Engineer: The target is UPF0102 protein DHH42_05930 from Eubacteriales.

Target sequence: MRAEGIRGESLAEGYLKSKGYKIIGRNEKLMGIEVDLIATAPDGDVCFIEVKSRTTYSYGYALEAVTPAKIARYKRFINLYTQIHRLYDKTLRIDVIAVSGDDVEHIENVGG

Starting minibinder: MDEGLRVATRALLSGGSIPSPELRRAAREFMRREGLSPEELMERVMRELLERLGVTEEEVRDLIERYGERFLRTLREVAEER

Predicted starting complex, target first:
Amino acid sequence: MRAEGIRGESLAEGYLKSKGYKIIGRNEKLMGIEVDLIATAPDGDVCFIEVKSRTTYSYGYALEAVTPAKIARYKRFINLYTQIHRLYDKTLRIDVIAVSGDDVEHIENVGG
Amino acid sequence: MDEGLRVATRALLSGGSIPSPELRRAAREFMRREGLSPEELMERVMRELLERLGVTEEEVRDLIERYGERFLRTLREVAEER
């Protein structure tokens, strides 16, 4: 969407690919719920990824990306996505990638 | 779910458009094989949402209000393509 968000997503995508992930979706939207990246991890998990740009001084920045409301929206997205794409036999998880400058922090399985 | 029906269902859920020629072809072939008009495919999609995907009647109504005109226009265009 915005140039800063596009750059952050590009860095997150590059990081994921370097770790053996396969990107299978970008900026996916269902019922007004948007997921930044969807990727298959090397272990076969399907990851629904929120990409956040860290804006510097915010304490607990990565944890702020995992509010209960955001998690609930992601779970609804995943439910629809799973049924549409027949992913019943896959492990599904929500990840956060926090980007600060060129630094990338990947937090796995933030939604339980 | 048939590939064409999946494409149409996802299109309504994501804003009413089918951007890729491959996806458009899948939806068109489904309509031709099943003998469905664009309007009938839209009704079939609404039924899939209610019966299979757990979308409520209120949510379906909201989707139709927001995206229904664009979705129907898209399906009509797809049906007319070669």

Every structure and binding outcome here is predicted from modelled complexes rather than measured.

Are the binder replacements Ser14Gly, Glu59Arg and Leu63Met likely to make it stickier toward the target?

Analyst: No, likely less sticky, so the starting design remains the current lead. No reliable binding pose emerges. Binder Glu59 forms a salt bridge with target Arg76 and rests against target Met31, so arginine plausibly turns attraction into repulsion. Ser14 and Leu63 only graze the target, but their replacements could also contribute.

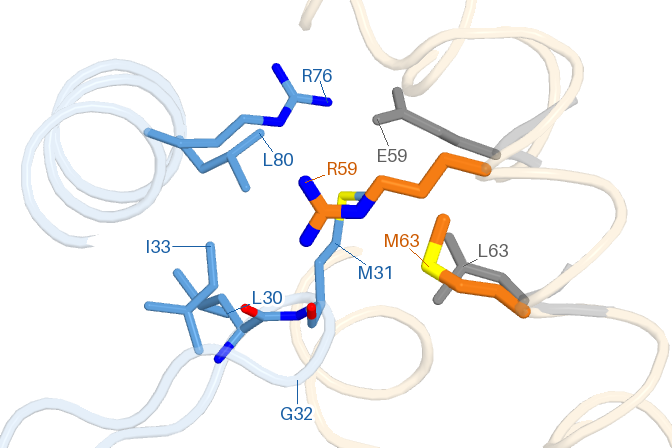
Glu59Arg and Leu63Met, overlaid on the earlier pose near target Met31 and Arg76, with old side chains gray, new ones orange and target residues blue. The close-ups each come from a single predicted structure, whose polar contacts are dashed; a bond that most other predictions lack is treated as absent in the text.

Engineer: Do Arg6Tyr and Glu65Arg leave binding unchanged?

Analyst: No, predicted binding goes down, and the current lead stays. Arg6, in the binder's first helix, lies against target Ile84, while Glu65, in the fourth, has no lasting contact. The new pose is too uncertain to show which replacement matters.

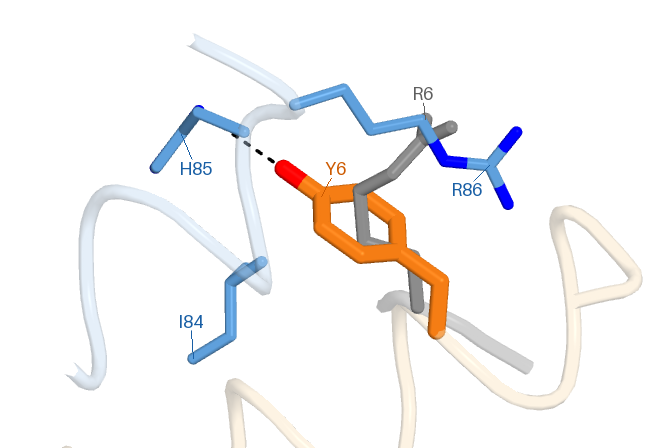
Arg6Tyr beside target Ile84, His85 and Arg86.

Engineer: Do Arg10Glu and Leu63Val weaken or strengthen binding?

Analyst: They are predicted to strengthen it, making this the current lead. In the first helix, Glu10 keeps the hydrogen bond to target His85 and adds packing against target Ile84. That may offset trading a salt bridge with target Glu28 for two neighbouring negative charges. Val63 just brushes target Met31, as leucine did, and neither replacement can take sole credit.

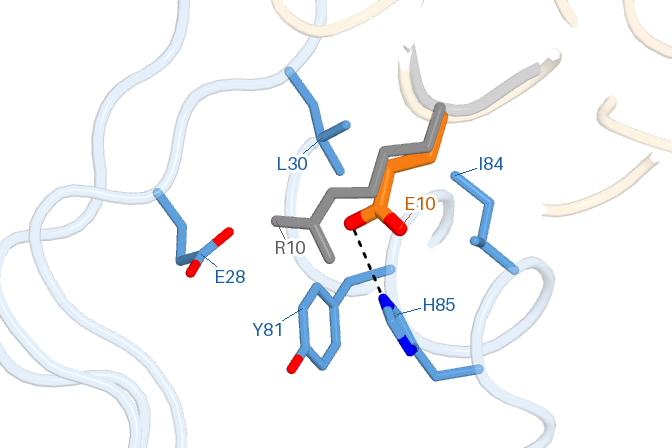
Arg10Glu among target Glu28, Ile84 and His85.

Engineer: Characterise the effect of Thr9Val and Leu53Met.

Analyst: Favourable: modelled binding improves, and both carry forward. Thr9 had no stable contact, whereas Val9 meets target Ile84. In the loop after the binder's third helix, Met53 keeps leucine's packing and backbone hydrogen bond with target Gln83, and also reaches Ile84. Nonpolar side chains covering that hydrophobic residue could explain the gain.

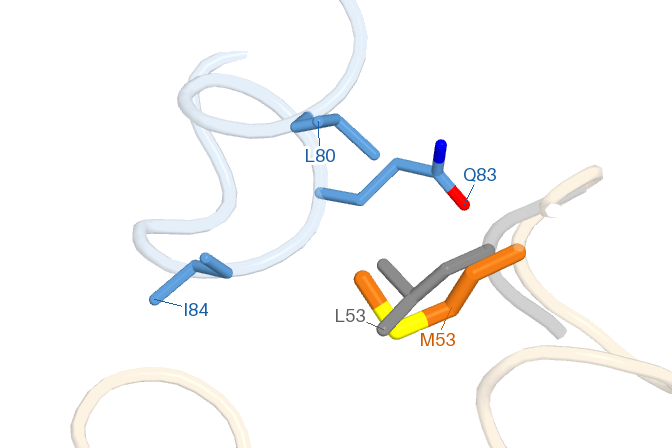
Leu53Met near target Leu80, Gln83 and Ile84.

Engineer: Are Ser14Glu and Arg52Ser likely to make the binder stickier?

Analyst: No, likely far less sticky than the current lead, with no dependable pose. Ser14 lightly touches target Lys29 and Leu30, and Arg52 grazes target Gln83. Such faint contacts don't explain so large a drop.

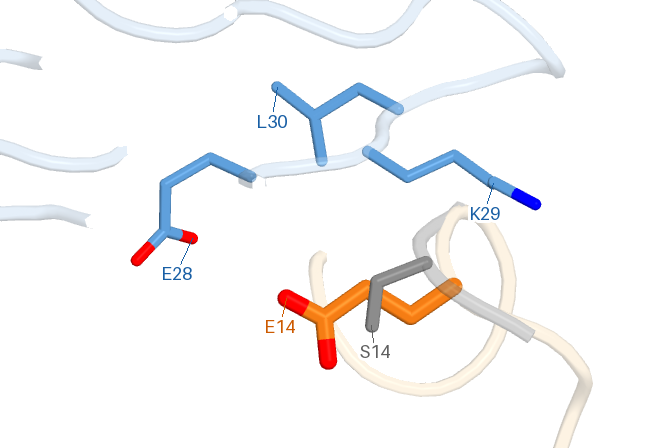
Ser14Glu beside target Glu28, Lys29 and Leu30.

Engineer: Do Ser14Gly and Val55Ala leave binding unchanged?

Analyst: No, computed binding falls sharply and the pose becomes uncertain, so both are dropped. Binder loop residue Val55 skims target Met31, Arg76 and Leu80. Alanine may leave that spot underfilled, while glycine may loosen the end of the first helix.

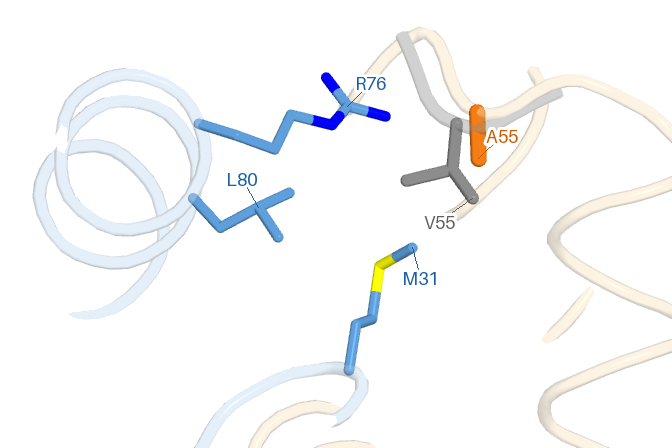
Val55Ala, overlaid on the earlier pose near target Met31, Arg76 and Leu80.

Engineer: Do Val9Ala, Leu13Pro and Glu59Leu weaken or strengthen binding?

Analyst: They greatly weaken it in the prediction, leaving no credible pose, and the current lead holds. Each could hurt. Alanine offers target Ile84 less surface than valine, and leucine cannot form a salt bridge with target Arg76. Leu13 packs against target Met31 and shares a backbone hydrogen bond with it, an arrangement that helix-breaking proline could distort.

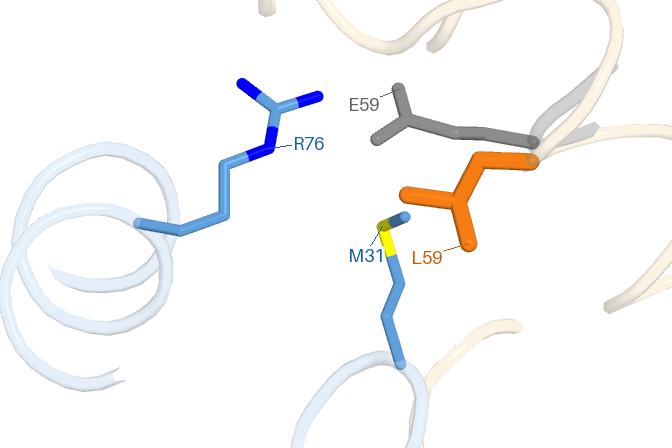
Glu59Leu, overlaid on the earlier pose beside target Met31 and Arg76.

Engineer: What is the effect of Glu10Tyr and Glu59Trp?

Analyst: Strongly unfavourable: expected binding suffers, no pose is trustworthy, and neither is kept. Bulky rings may fit poorly where Glu10 hydrogen-bonds to target His85 and Glu59 pairs with target Arg76. Tryptophan also lacks the charge for that pairing.

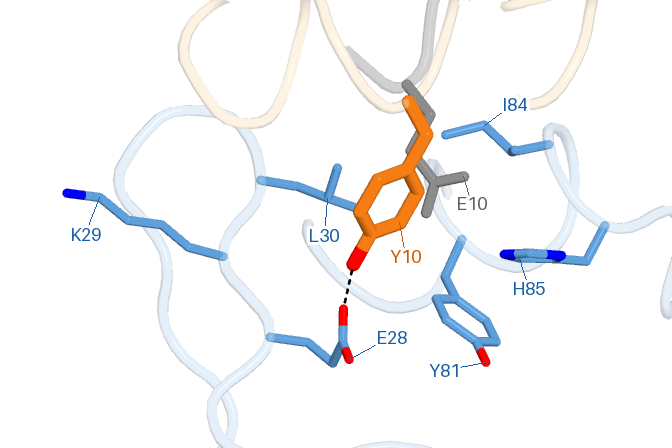
Glu10Tyr among target Glu28, Ile84 and His85.

Engineer: Are Arg6Tyr, Arg66Gln and Arg82Gln likely to make the binder stickier?

Analyst: Yes, likely stickier, and this becomes the current lead. Tyr6 sits against target Ile84 as arginine did, perhaps covering it better with its ring. Binder positions 66 and 82 have no persistent contact before or after. Arg6Tyr was also in an earlier losing design, so its effect may depend on context, or the gain may come from the other replacements.

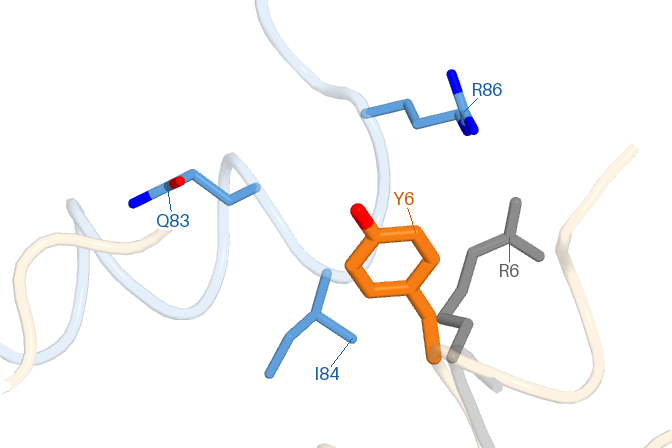
Arg6Tyr near target Gln83, Ile84 and Arg86.

Engineer: Do Arg52Asn and Glu65Arg leave binding unchanged?

Analyst: Yes, essentially unchanged in the model, so the current lead stands. Asn52 grazes target Gln83 just as arginine did, and position 65 stays out of regular contact. Glu65Arg therefore appears tolerable here, despite its part in an earlier loss.

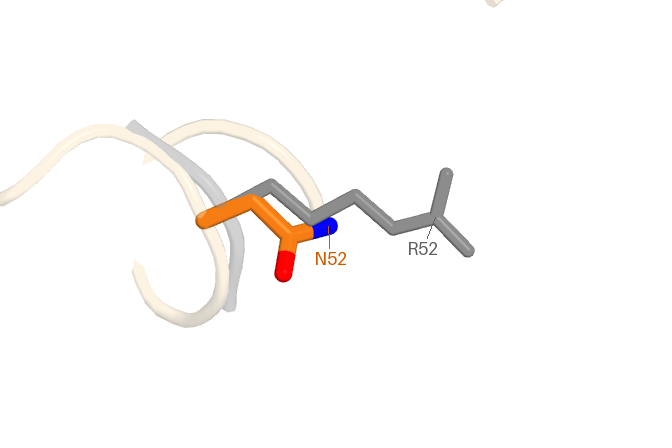
Arg52Asn, with no target residue close enough to be drawn.

Engineer: Do Glu65Arg and Arg70Lys weaken or strengthen binding?

Analyst: Neither; predicted binding is about steady, and they aren't adopted. Both fourth-helix positions lack stable target contacts with either side chain, which probably explains why even a charge reversal matters little.

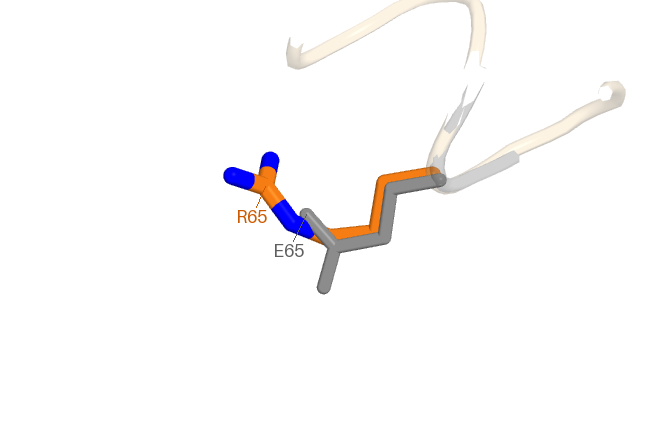
Glu65Arg, with no target residue near enough to show.

Engineer: Characterise the effect of Leu50Ile and Arg52Asn.

Analyst: Neutral: computed binding is much the same, and the current lead remains. In the third helix, position 50 stays hydrophobic without engaging the target, while position 52 keeps its faint touch on target Gln83.

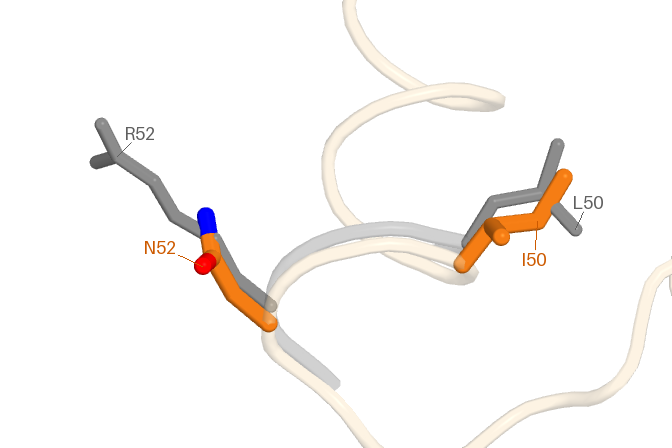
Arg52Asn and Leu50Ile, with no target residue within drawing range.

Engineer: Are Phe30Leu and Met53Leu likely to make the binder stickier?

Analyst: No, likely much less sticky, so both are set aside. Leu53 still lies against target Gln83, but the backbone hydrogen bond disappears. Leucine made that bond in an earlier design, so it may not be solely responsible. Binder position 30 has no lasting target contact either way, though shrinking it could disturb the binder's own packing.

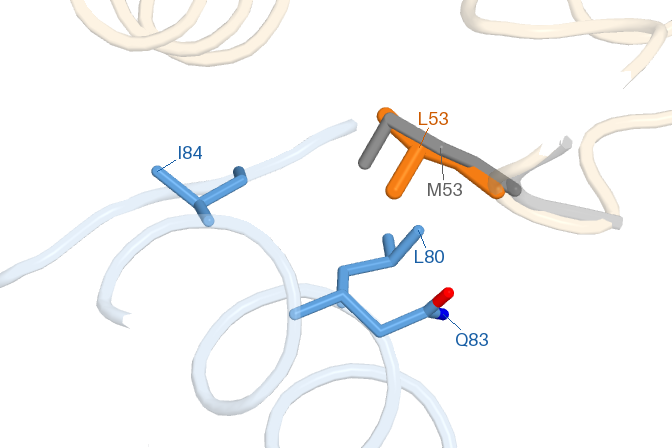
Met53Leu beside target Leu80, Gln83 and Ile84.

Engineer: Do Arg52Asn, Glu69Pro and Glu81Asp leave binding unchanged?

Analyst: Yes, roughly unchanged by prediction, and the current lead is retained. Position 52 still only skims target Gln83, while 69 and 81 remain without stable contacts. Even proline seems tolerated at this fourth-helix site.

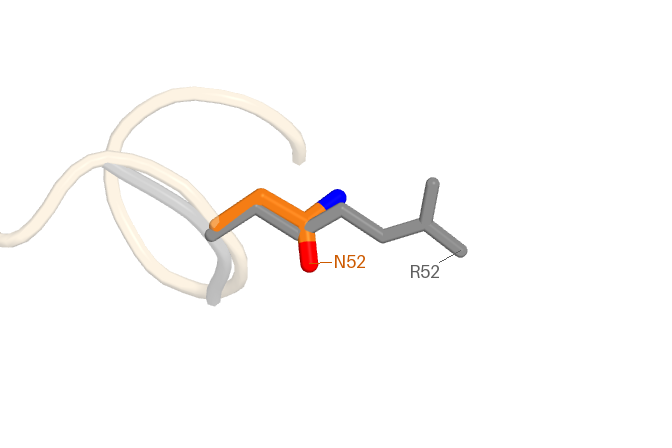
Arg52Asn, with no target residue near enough to appear.

Engineer: Do Tyr6Met and Leu13Ile weaken or strengthen binding?

Analyst: They are predicted to weaken it considerably, and neither carries forward. Met6 still meets target Ile84, and Ile13 keeps the packing with target Leu30 and Met31, along with the backbone bond to Met31. Elsewhere, however, binder Val9 loses its packing against Ile84, and binder Val55 its packing against Met31. The altered shapes may shift how the whole binder sits.

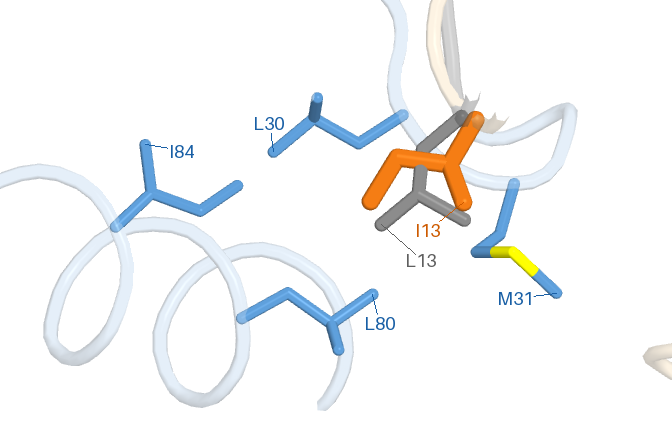
Leu13Ile among target Leu30, Met31, Leu80 and Ile84.

Engineer: What is the effect of Glu10Tyr, Met53Ile and Arg76Glu?

Analyst: Very unfavourable: modelled binding suffers, no convincing pose emerges, and the current lead stays. The binder's own Arg76 has no regular target contact. The likelier causes are the other two, which alter residues that hydrogen-bond to target His85 and Gln83.

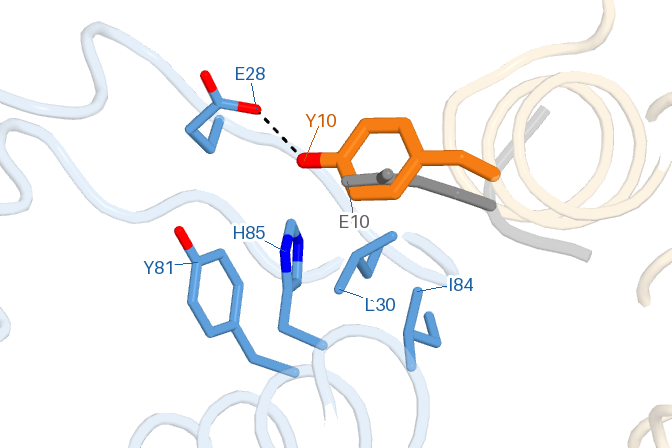
Glu10Tyr near target Glu28, Ile84 and His85.

Engineer: Are Tyr6Arg and Met53Ile likely to make the binder stickier?

Analyst: No, likely far less sticky, so both are discarded. Arg6 keeps contact with target Ile84, and Ile53 with target Gln83. Yet two backbone hydrogen bonds vanish, from binder position 53 to Gln83 and from binder Gly54 to target Arg76. Isoleucine branches close to the backbone and may reshape this loop, though Tyr6Arg could share the blame.

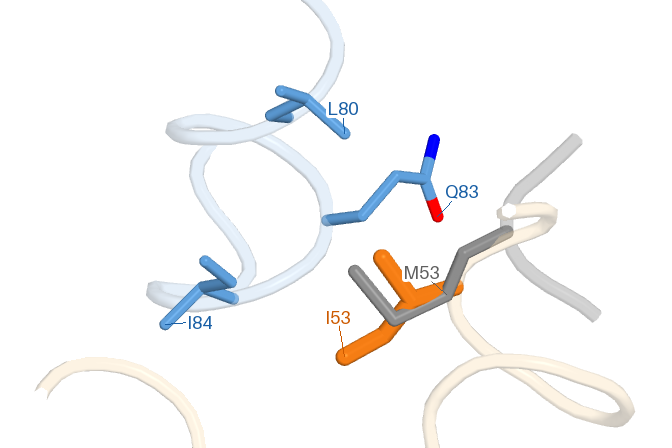
Met53Ile near target Leu80, Gln83 and Ile84.

Engineer: Do Asp2Asn and Glu59Lys leave binding unchanged?

Analyst: No, expected binding drops steeply, with no reliable pose, and the current lead holds. Asp2 only brushes target Arg86, whereas Glu59 forms the salt bridge with target Arg76. Every design replacing Glu59 loses that negative charge and fares worse, which suggests the bridge matters, although each has other replacements too.

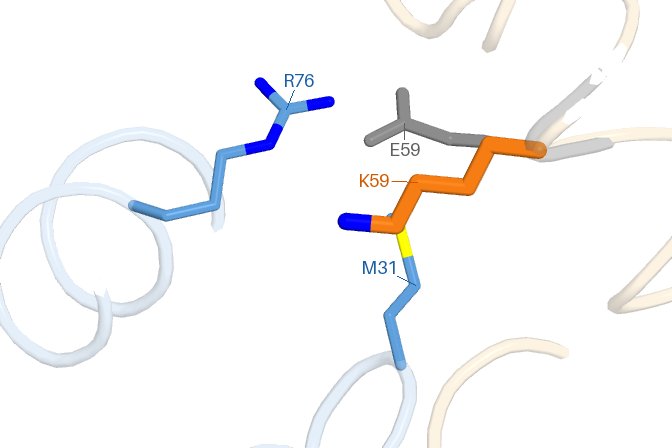
Glu59Lys, overlaid on the earlier pose beside target Met31 and Arg76.

Engineer: Which design is best overall?

Analyst: The current lead, carrying Arg6Tyr, Thr9Val, Arg10Glu, Leu53Met, Leu63Val, Arg66Gln and Arg82Gln. It is predicted to bind far better than the starting design, with a confidently modelled interface.

Its sequence: MDEGLYVAVEALLSGGSIPSPELRRAAREFMRREGLSPEELMERVMRELLERMGVTEEEVRDVIEQYGERFLRTLREVAEEQ

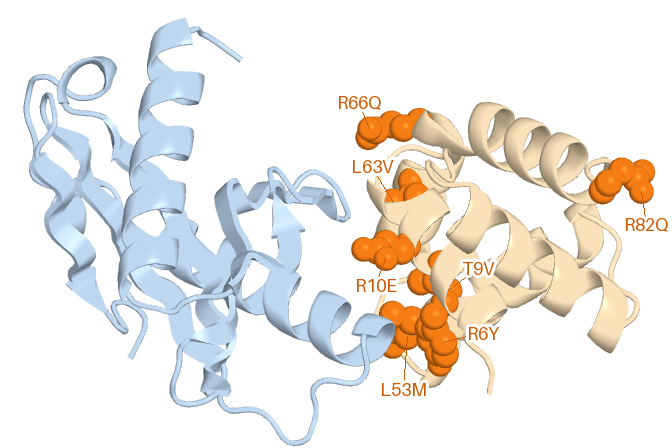
The whole final complex, with the target pale blue, the binder pale orange and side chains that differ from the start as orange spheres.

Engineer: What does this target want from a binder?

Analyst: The predictions favor covering two hydrophobic patches. Binder Tyr6, Val9 and Glu10 surround target Ile84, with Glu10 also hydrogen-bonding to target His85. Binder Leu13 lies against target Leu30 and Met31, joined at Met31 by binder Val55 and Glu59.

They also favor a negative charge at binder position 59 facing target Arg76, and three backbone hydrogen bonds: binder Leu13 to target Met31, binder Met53 to target Gln83, and binder Gly54 to target Arg76. Flexible, unbranched methionine appears to suit position 53 best.

Because replacements come in groups, the cautions are inferences. The predictions argue against losing the acid at binder position 59, tyrosine at 10, proline or isoleucine at 13, leucine or isoleucine at 53, shrinking Val9 or Val55, and glycine or glutamate at 14. The replacements at 50, 65, 69, 70 and 81, and asparagine at 52, appear tolerable but bring no predicted gain.